# Substitutions in a nanobody against a bacteriohemerythrin

The target, a *Desulfobacula* bacteriohemerythrin or one domain of it: MLEKIDWKQDYKIGIEEIDFQHQYFTLLINKLIDDLVEPKDDYYNCRLLEELSQYASFHFISEENRMIRCNYPFIEDHKDLHRNLISQLNDQINYFKMAKSTIEDIISFLTEWFLHHTVEKDHEFGEYFKETNKNVK

The starting nanobody: QVQLQESGGGLVQAGGSLRLSCAASGSDVSKNVMTWYRQAPGKQREWVATMFSIGIIDYASSVEGRFTLSRDNAKNTVYLQMNSLKPEDTAVYYCNLFENAKSYWGQGTQVTVSS

Computed backbone of the complex, before any changes:
């Protein structure tokens, strides 16, 4: 059984808008987990996955816009990570519709991806932002 | 305590192939996020490929179609099969294990691709 993600202060990268969006990402994942407690409704589950996919796309554009403003040197690598997540999520939604994957596996993947991406890759950007920001009044 | 040991690096001609191995102890490769990174002299560390615990694999666009990430759970080892190697693939390749919001790193293995 999957446990809900408990948002921790340690996951913050130091950029208020992005930290809020990361926290809301955990709420969306937890909504999917709540839906596992009831008899499955494949249509509704697909709707929740689509909502999450669209939120992820919005969030990624927000991150990338901040990286552009900061001249983040590794923005293209970051864009690749974001593109891969969206592609994998779309594939998993299609596999779910074909009964070739489960909602549990999709949630497990998203949770791992989110934590790994936030703690490792977004943290790297957060450190770059701090260095750039120390030269701004 | 988690330990990672990379092996399989070496010198190879352009167009050649190598297979890198990362043997883990102290944690299961099948239950954690496994990543390969590489770092060329004077450059920042670059992401290469990631395998998630359920077996989903992502590749950097620069290596997709040429590199294949796999694992052998019985040996607690991940592999990076590198085909059609180019001089720009020359780097130290690092294995990473991510468990409980913490990264563990190997010492790296050198890959040199001659033109």
């Amino acid at each position: 059984m999957l446990e809900k993600i408990d948002w921790k202060q340690d996951y913050k990268i130091g950029i208020e808008e992005i930290d809020f969006q990361h926290q809301y990402f955990t709420l969306l994942i937890n909504k999917l987990i709540d839906d596992l407690v009831e008899p499955k409704d494949d249509y509704y589950n697909c709707r929740l996955l689509e909502e999450l996919s669209q939120y992820a796309s919005f969030h990624f554009i927000s991150e990338e816009n901040r990286m552009i403003r900061c001249n983040y040197p590794f923005i293209e690598d970051h864009k690749d990570l974001h593109r891969n997540l969206i592609s994998q999520l779309n594939d998993q939604i299609n596999y779910f519709k074909m009964a070739k994957s489960t909602i549990e596996d999709i949630i497990s993947f998203l949770t791992e991806w989110f934590l790994h991406h936030t703690v490792e890759k977004d943290h790297e950007f957060g450190e770059y932002f701090k260095e750039t920001n120390k030269n701004v009044k | 305590q988690v330990q990672l040991q990379e092996s399989g690096g070496g010198l190879v001609q352009a167009g050649g192939s190598l297979r890198l191995s990362c043997a883990a102890s102290g944690s299961d490769v099948s239950k954690n996020v496994m990543t390969w990174y590489r770092q060329a002299p004077g450059k920042q560390r670059e992401w290469v490929a990631t395998m998630f615990s359920i077996g989903i694999i992502d590749y950097a666009s620069s290596v997709e179609g040429r590199f294949t990430l796999s694992r052998d759970n019985a040996k607690n080892t991940v592999y990076l099969q590198m085909n059609s190697l180019k001089p720009e693939d020359t780097a130290v390749y690092y294995c990473n294990l991510f468990e409980n919001a913490k990264s563990y790193w190997g010492q790296g293995t050198q890959v040199t691709v001659s033109s």

The site was mostly helical. The binder's CDR2 lay against target residues including Gln88, Phe109, Glu112 and Trp113, while CDR3 met the stretch from Leu115 to Glu120. Residues are numbered sequentially along each chain, not by an antibody scheme. All structures and changes in binding described here were predicted, not measured.

## Round 1: N96E

For the N96E variant, binding was expected to be stronger than the starting design's. In CDR3, Asn96 had made no consistent contact, whereas glutamate packed against the target's His116 and hydrogen-bonded to it. That reach plausibly outweighed a nearby like charge, the target's Glu120. Elsewhere, binder Arg45 gained a salt bridge to target Glu124, while binder residues 57, 58 and 61 lost contacts. This became the working design.

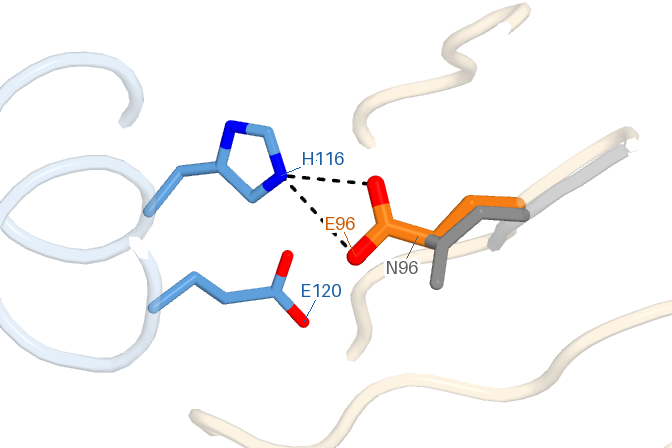
N96E beside target His116 and Glu120, with the old side chain gray, the new one orange and target residues blue. In every panel, a dashed line is a polar contact in that particular model; the text goes by what most predictions agree on, which may be fewer bonds.

## Round 2: F98W

With F98W installed, the nanobody was predicted to be an inferior binder. Phe98 in CDR3 rested on the target's Leu115, His116 and Val119. Tryptophan kept these partners and added packing and a hydrogen bond with Glu120. The contacts did not explain the loss, though the larger ring may have fitted less comfortably.

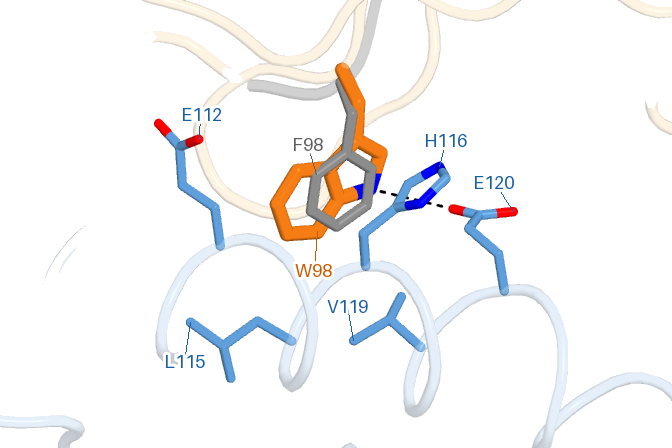
F98W with target Leu115, His116, Val119 and Glu120.

## Round 3: T35Y

The computed reading of T35Y was a probable loss in affinity. Thr35 in CDR1 had only grazed the target's His116, while tyrosine packed and hydrogen-bonded there. However, binder Val33 lost its contact with that histidine and the Arg45 salt bridge disappeared, suggesting that the ring crowded its neighbors.

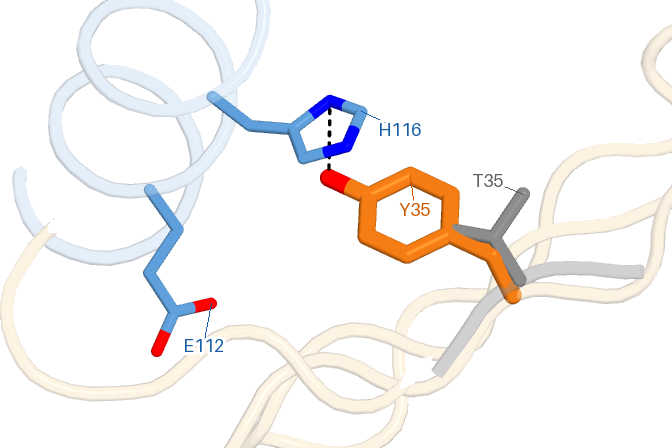
T35Y with target Glu112 and His116.

## Round 4: I56L and Y59I

Modeling suggested that, with I56L and Y59I, the binder retained its affinity. Leucine, like isoleucine, lay against the target's Gln88, Gln92 and Phe109. Position 59 lost its backbone hydrogen bond to target Asn84, and binder Phe52 lost contact with Glu112, at no evident net cost. Neither CDR2 substitution was kept.

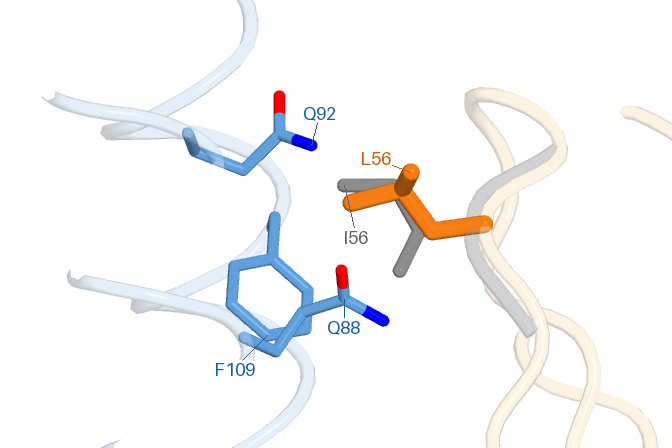
I56L with target Gln88, Gln92 and Phe109.

## Round 5: F52Y

In summary, F52Y was a neutral change in predicted binding. Both rings packed against the target's Phe109, Glu112 and Trp113, and the added hydroxyl found no partner. The working design kept Phe52.

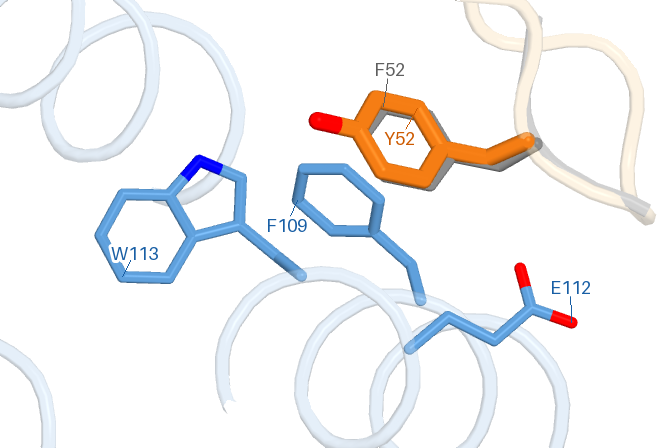
F52Y with target Phe109, Glu112 and Trp113.

## Round 6: F52Y and S53K

For F52Y with S53K, expected binding was far weaker than the working design's. Ser53 had hydrogen-bonded to the target's Glu112 through both backbone and side chain. Lysine kept the backbone bond and formed a salt bridge, but binder Ile54 lost target Asp105 and binder Asp58 lost Gln88. Since F52Y alone was neutral, lysine was the likely cause, perhaps by unsettling CDR2.

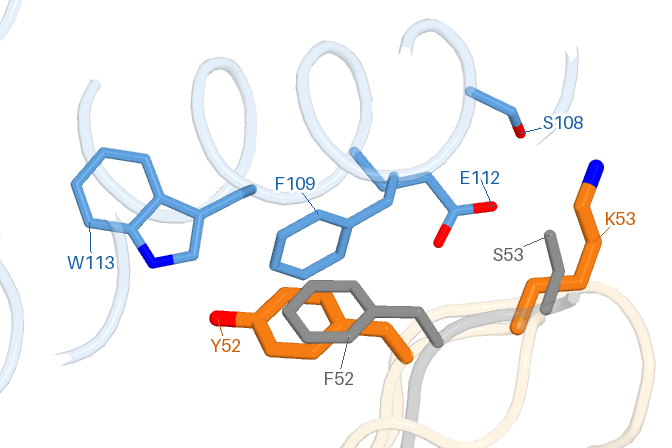
F52Y and S53K with target Phe109, Glu112 and Trp113.

## Round 7: S103Y

Carrying S103Y, the nanobody was predicted to be an equivalent binder. This CDR3 position exchanged a hydrogen bond to the target's Glu120 for packing against Val119 and Glu120, apparently an even trade. Serine stayed.

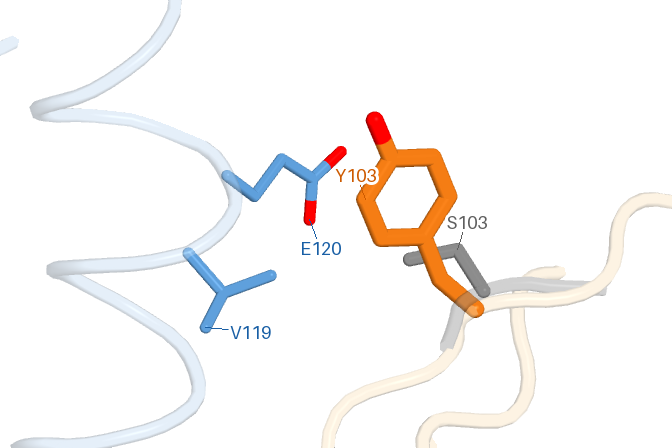
S103Y with target Val119 and Glu120.

## Round 8: I56L

The prediction for I56L alone was probably no real difference. Leucine again covered the target's Gln88, Gln92 and Phe109, as suits a side chain of the same size and hydrophobicity. Binder Asp58 and Ser61 regained contacts without evident benefit, and Ile56 stayed.

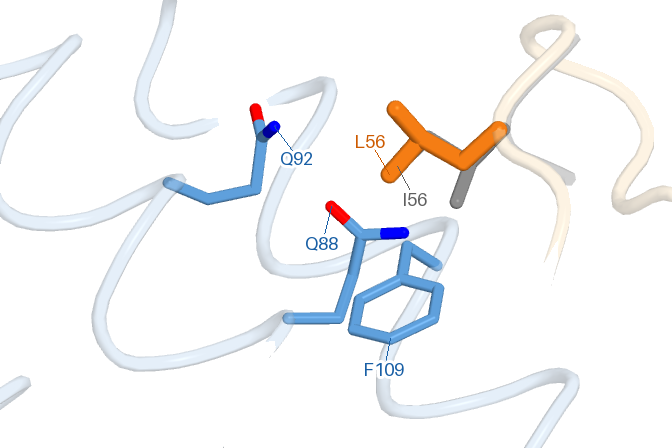
I56L on its own, with target Gln88, Gln92 and Phe109.

## Round 9: V33I

Modeling suggested that, upon V33I, the binder lost affinity. Both residues at this CDR1 position touched the target's Glu112 and His116, so the contacts offered no explanation. There may have been little room for another carbon.

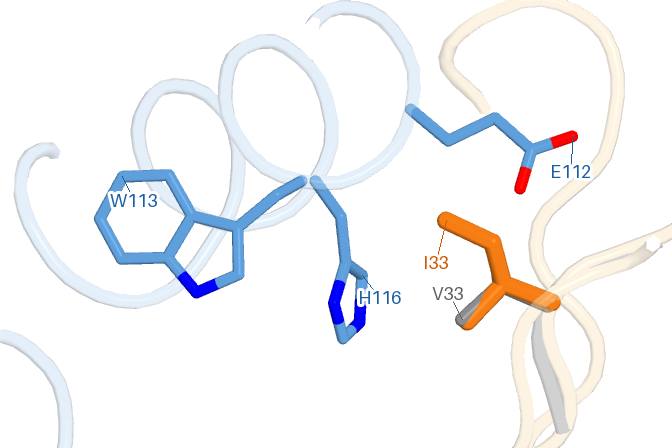
V33I with target Glu112, Trp113 and His116.

## Round 10: I57V

Overall, I57V was computed to be neutral. Either residue only brushed the target's Gln88, so shortening this CDR2 side chain presumably removed little of use. It was not carried forward.

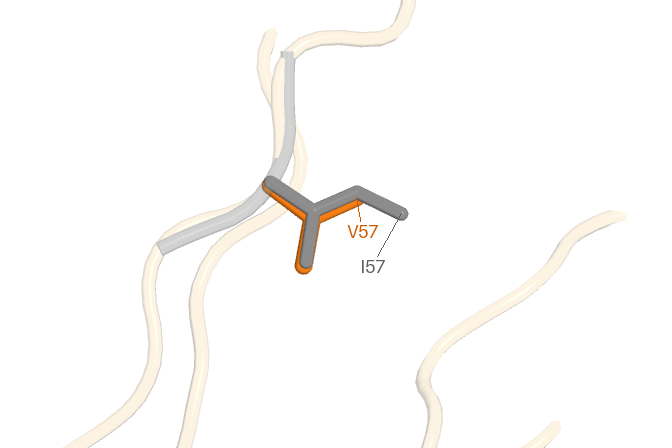
I57V, with no target residue close enough to be drawn.

## Round 11: F98R

For the F98R variant, predicted binding was far weaker. Where phenylalanine had covered the target's Leu115, His116 and Val119, arginine scarcely reached Val119. The binder shifted, losing contacts made by its Val33, Gln44 and Arg45, while its Thr50 and Phe52 met His116. A charged, flexible side chain seemed poorly suited to this largely nonpolar patch.

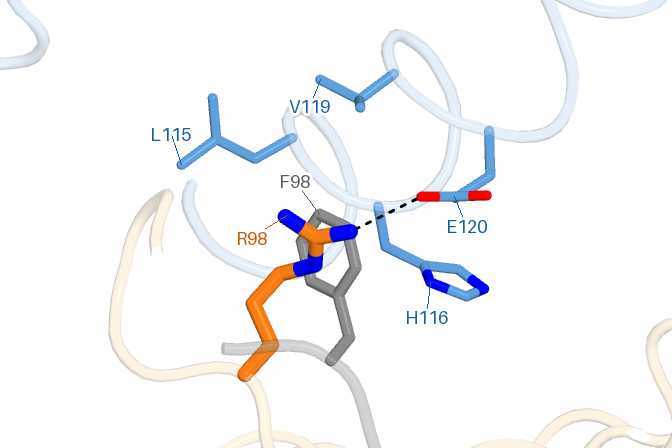
F98R with target Leu115, His116, Val119 and Glu120.

## Round 12: I56A and S103F

With I56A and S103F installed, the model predicted an inferior binder. Alanine kept the target's Phe109 but no longer reached Gln88 or Gln92. Phe103 traded the hydrogen bond to target Glu120 for packing, as tyrosine had done harmlessly. That made the truncation the likelier cause, although neither substitution was tested alone.

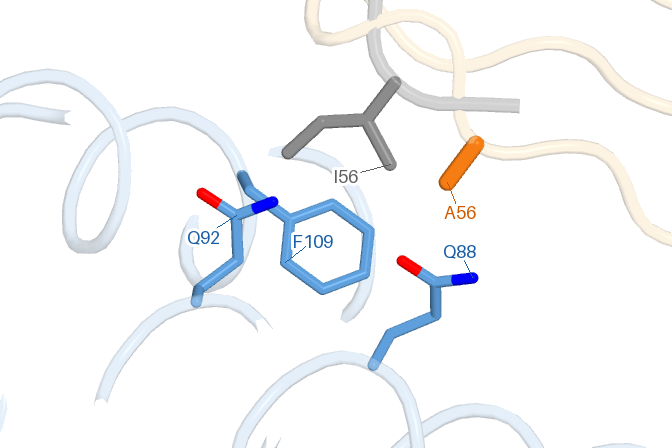
I56A with target Gln88, Gln92 and Phe109.

## Round 13: F52T and I56F

The computed verdict on F52T with I56F was a large loss in affinity. No reliable binding arrangement emerged, so new contacts could not be read. Both original residues had packed on the target's Phe109. Losing the ring at 52, adding bulk at 56, or both could have been responsible.

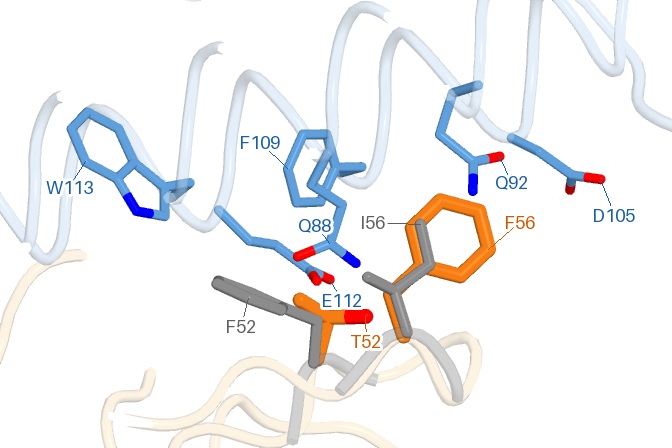
F52T and I56F with target Gln88, Gln92, Phe109 and Trp113.

## Round 14: F52Y and D58S

Modeling suggested that, with F52Y and D58S, the binder gained affinity. Tyr52 preserved the ring's packing. Asp58 had hydrogen-bonded to the target's Gln88, whereas serine bonded to Asn84, and the backbone of binder Ile57 regained its bond to Gln88. Because F52Y alone was neutral, the gain pointed to D58S, whose small, uncharged side chain may have let CDR2 settle against the helix. Both substitutions entered the working design.

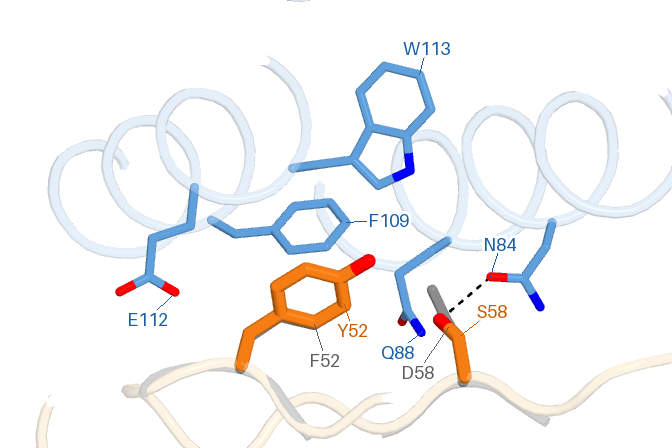
F52Y and D58S with target Asn84, Gln88, Phe109 and Trp113.

## Round 15: I54V

In summary, I54V was a predicted improvement, and it was carried forward. Both side chains at this CDR2 position touched the target's Asp105, leaving the gain unexplained by contacts. Less hydrophobic bulk beside a carboxylate may have helped.

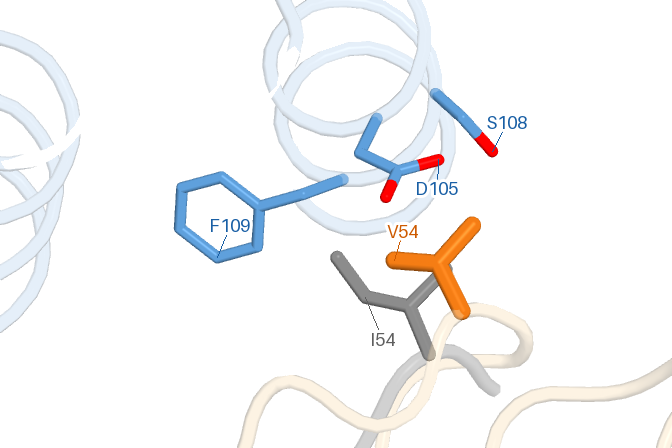
I54V with target Asp105, Ser108 and Phe109.

## Round 16: Y52R

For Y52R, expected binding was far weaker than the working design's, and the binder could not be placed with confidence. Tyrosine had packed against the target's Phe109, Glu112 and Trp113. Arginine's potential to pair with the glutamate apparently could not replace a ring among aromatic neighbors.

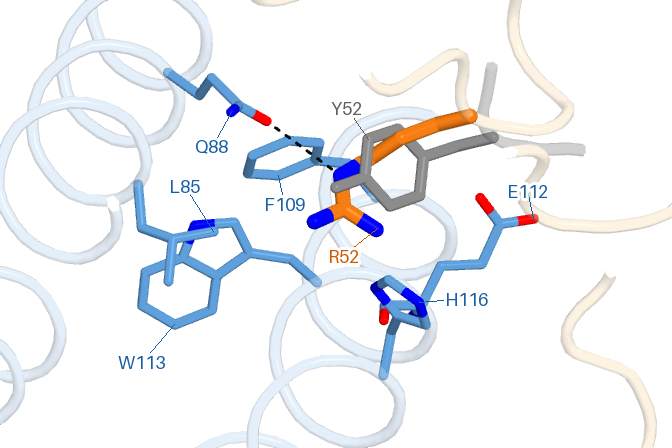
Y52R with target Phe109, Glu112 and Trp113.

## Round 17: Y52P and S53R

With Y52P and S53R installed, the nanobody was predicted to be a far poorer binder, again without a dependable pose. The pair removed the ring that met the target's Phe109 and Trp113 and the hydroxyl that bonded to Glu112. Proline may also have distorted CDR2, but the effects could not be separated.

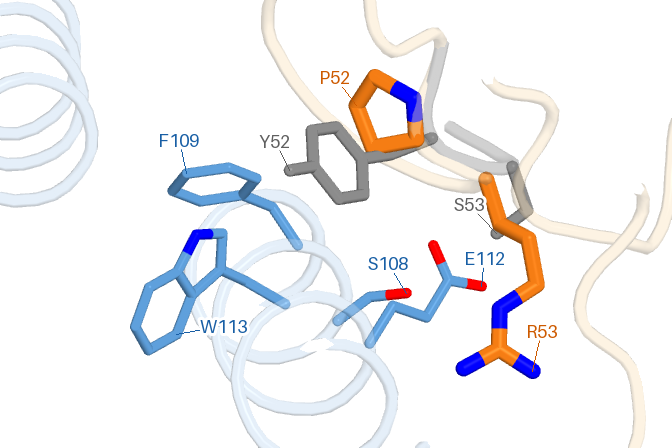
Y52P and S53R laid onto the earlier design's pose, with target Phe109, Glu112 and Trp113.

## What this target wants from a binder

The best design came from round 15 and combined F52Y, I54V, D58S and N96E. It had a confidently modeled interface and was predicted to bind far better than the start.

Its sequence: QVQLQESGGGLVQAGGSLRLSCAASGSDVSKNVMTWYRQAPGKQREWVATMYSVGIISYASSVEGRFTLSRDNAKNTVYLQMNSLKPEDTAVYYCELFENAKSYWGQGTQVTVSS

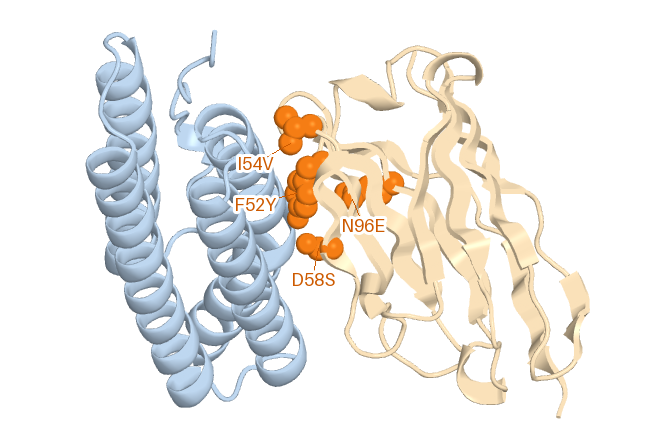
The final complex, with the target pale blue, the binder pale orange and side chains that differ from the start as orange spheres.

The predictions favored two aromatic anchors on the binder: phenylalanine or tyrosine at 52, against the target's Phe109 and Trp113, and phenylalanine at 98, against Leu115, His116 and Val119. Isoleucine or leucine at 56 suited the surface between target Gln88, Gln92 and Phe109.

Around these, the models preferred glutamate at binder position 96 to reach target His116, serine at 53 to bond with Glu112, valine at 54, and serine at 58, which bonded to Gln88 in the final model. Binder positions 57, 59 and 103 tolerated some change.

The predictions argued against extra bulk at 33, 35 and 98, arginine at either anchor, and probably long basic residues at 53 or truncation at 56. An added hydrogen bond or salt bridge was no guarantee of better predicted binding, and several substitutions that made one fared worse.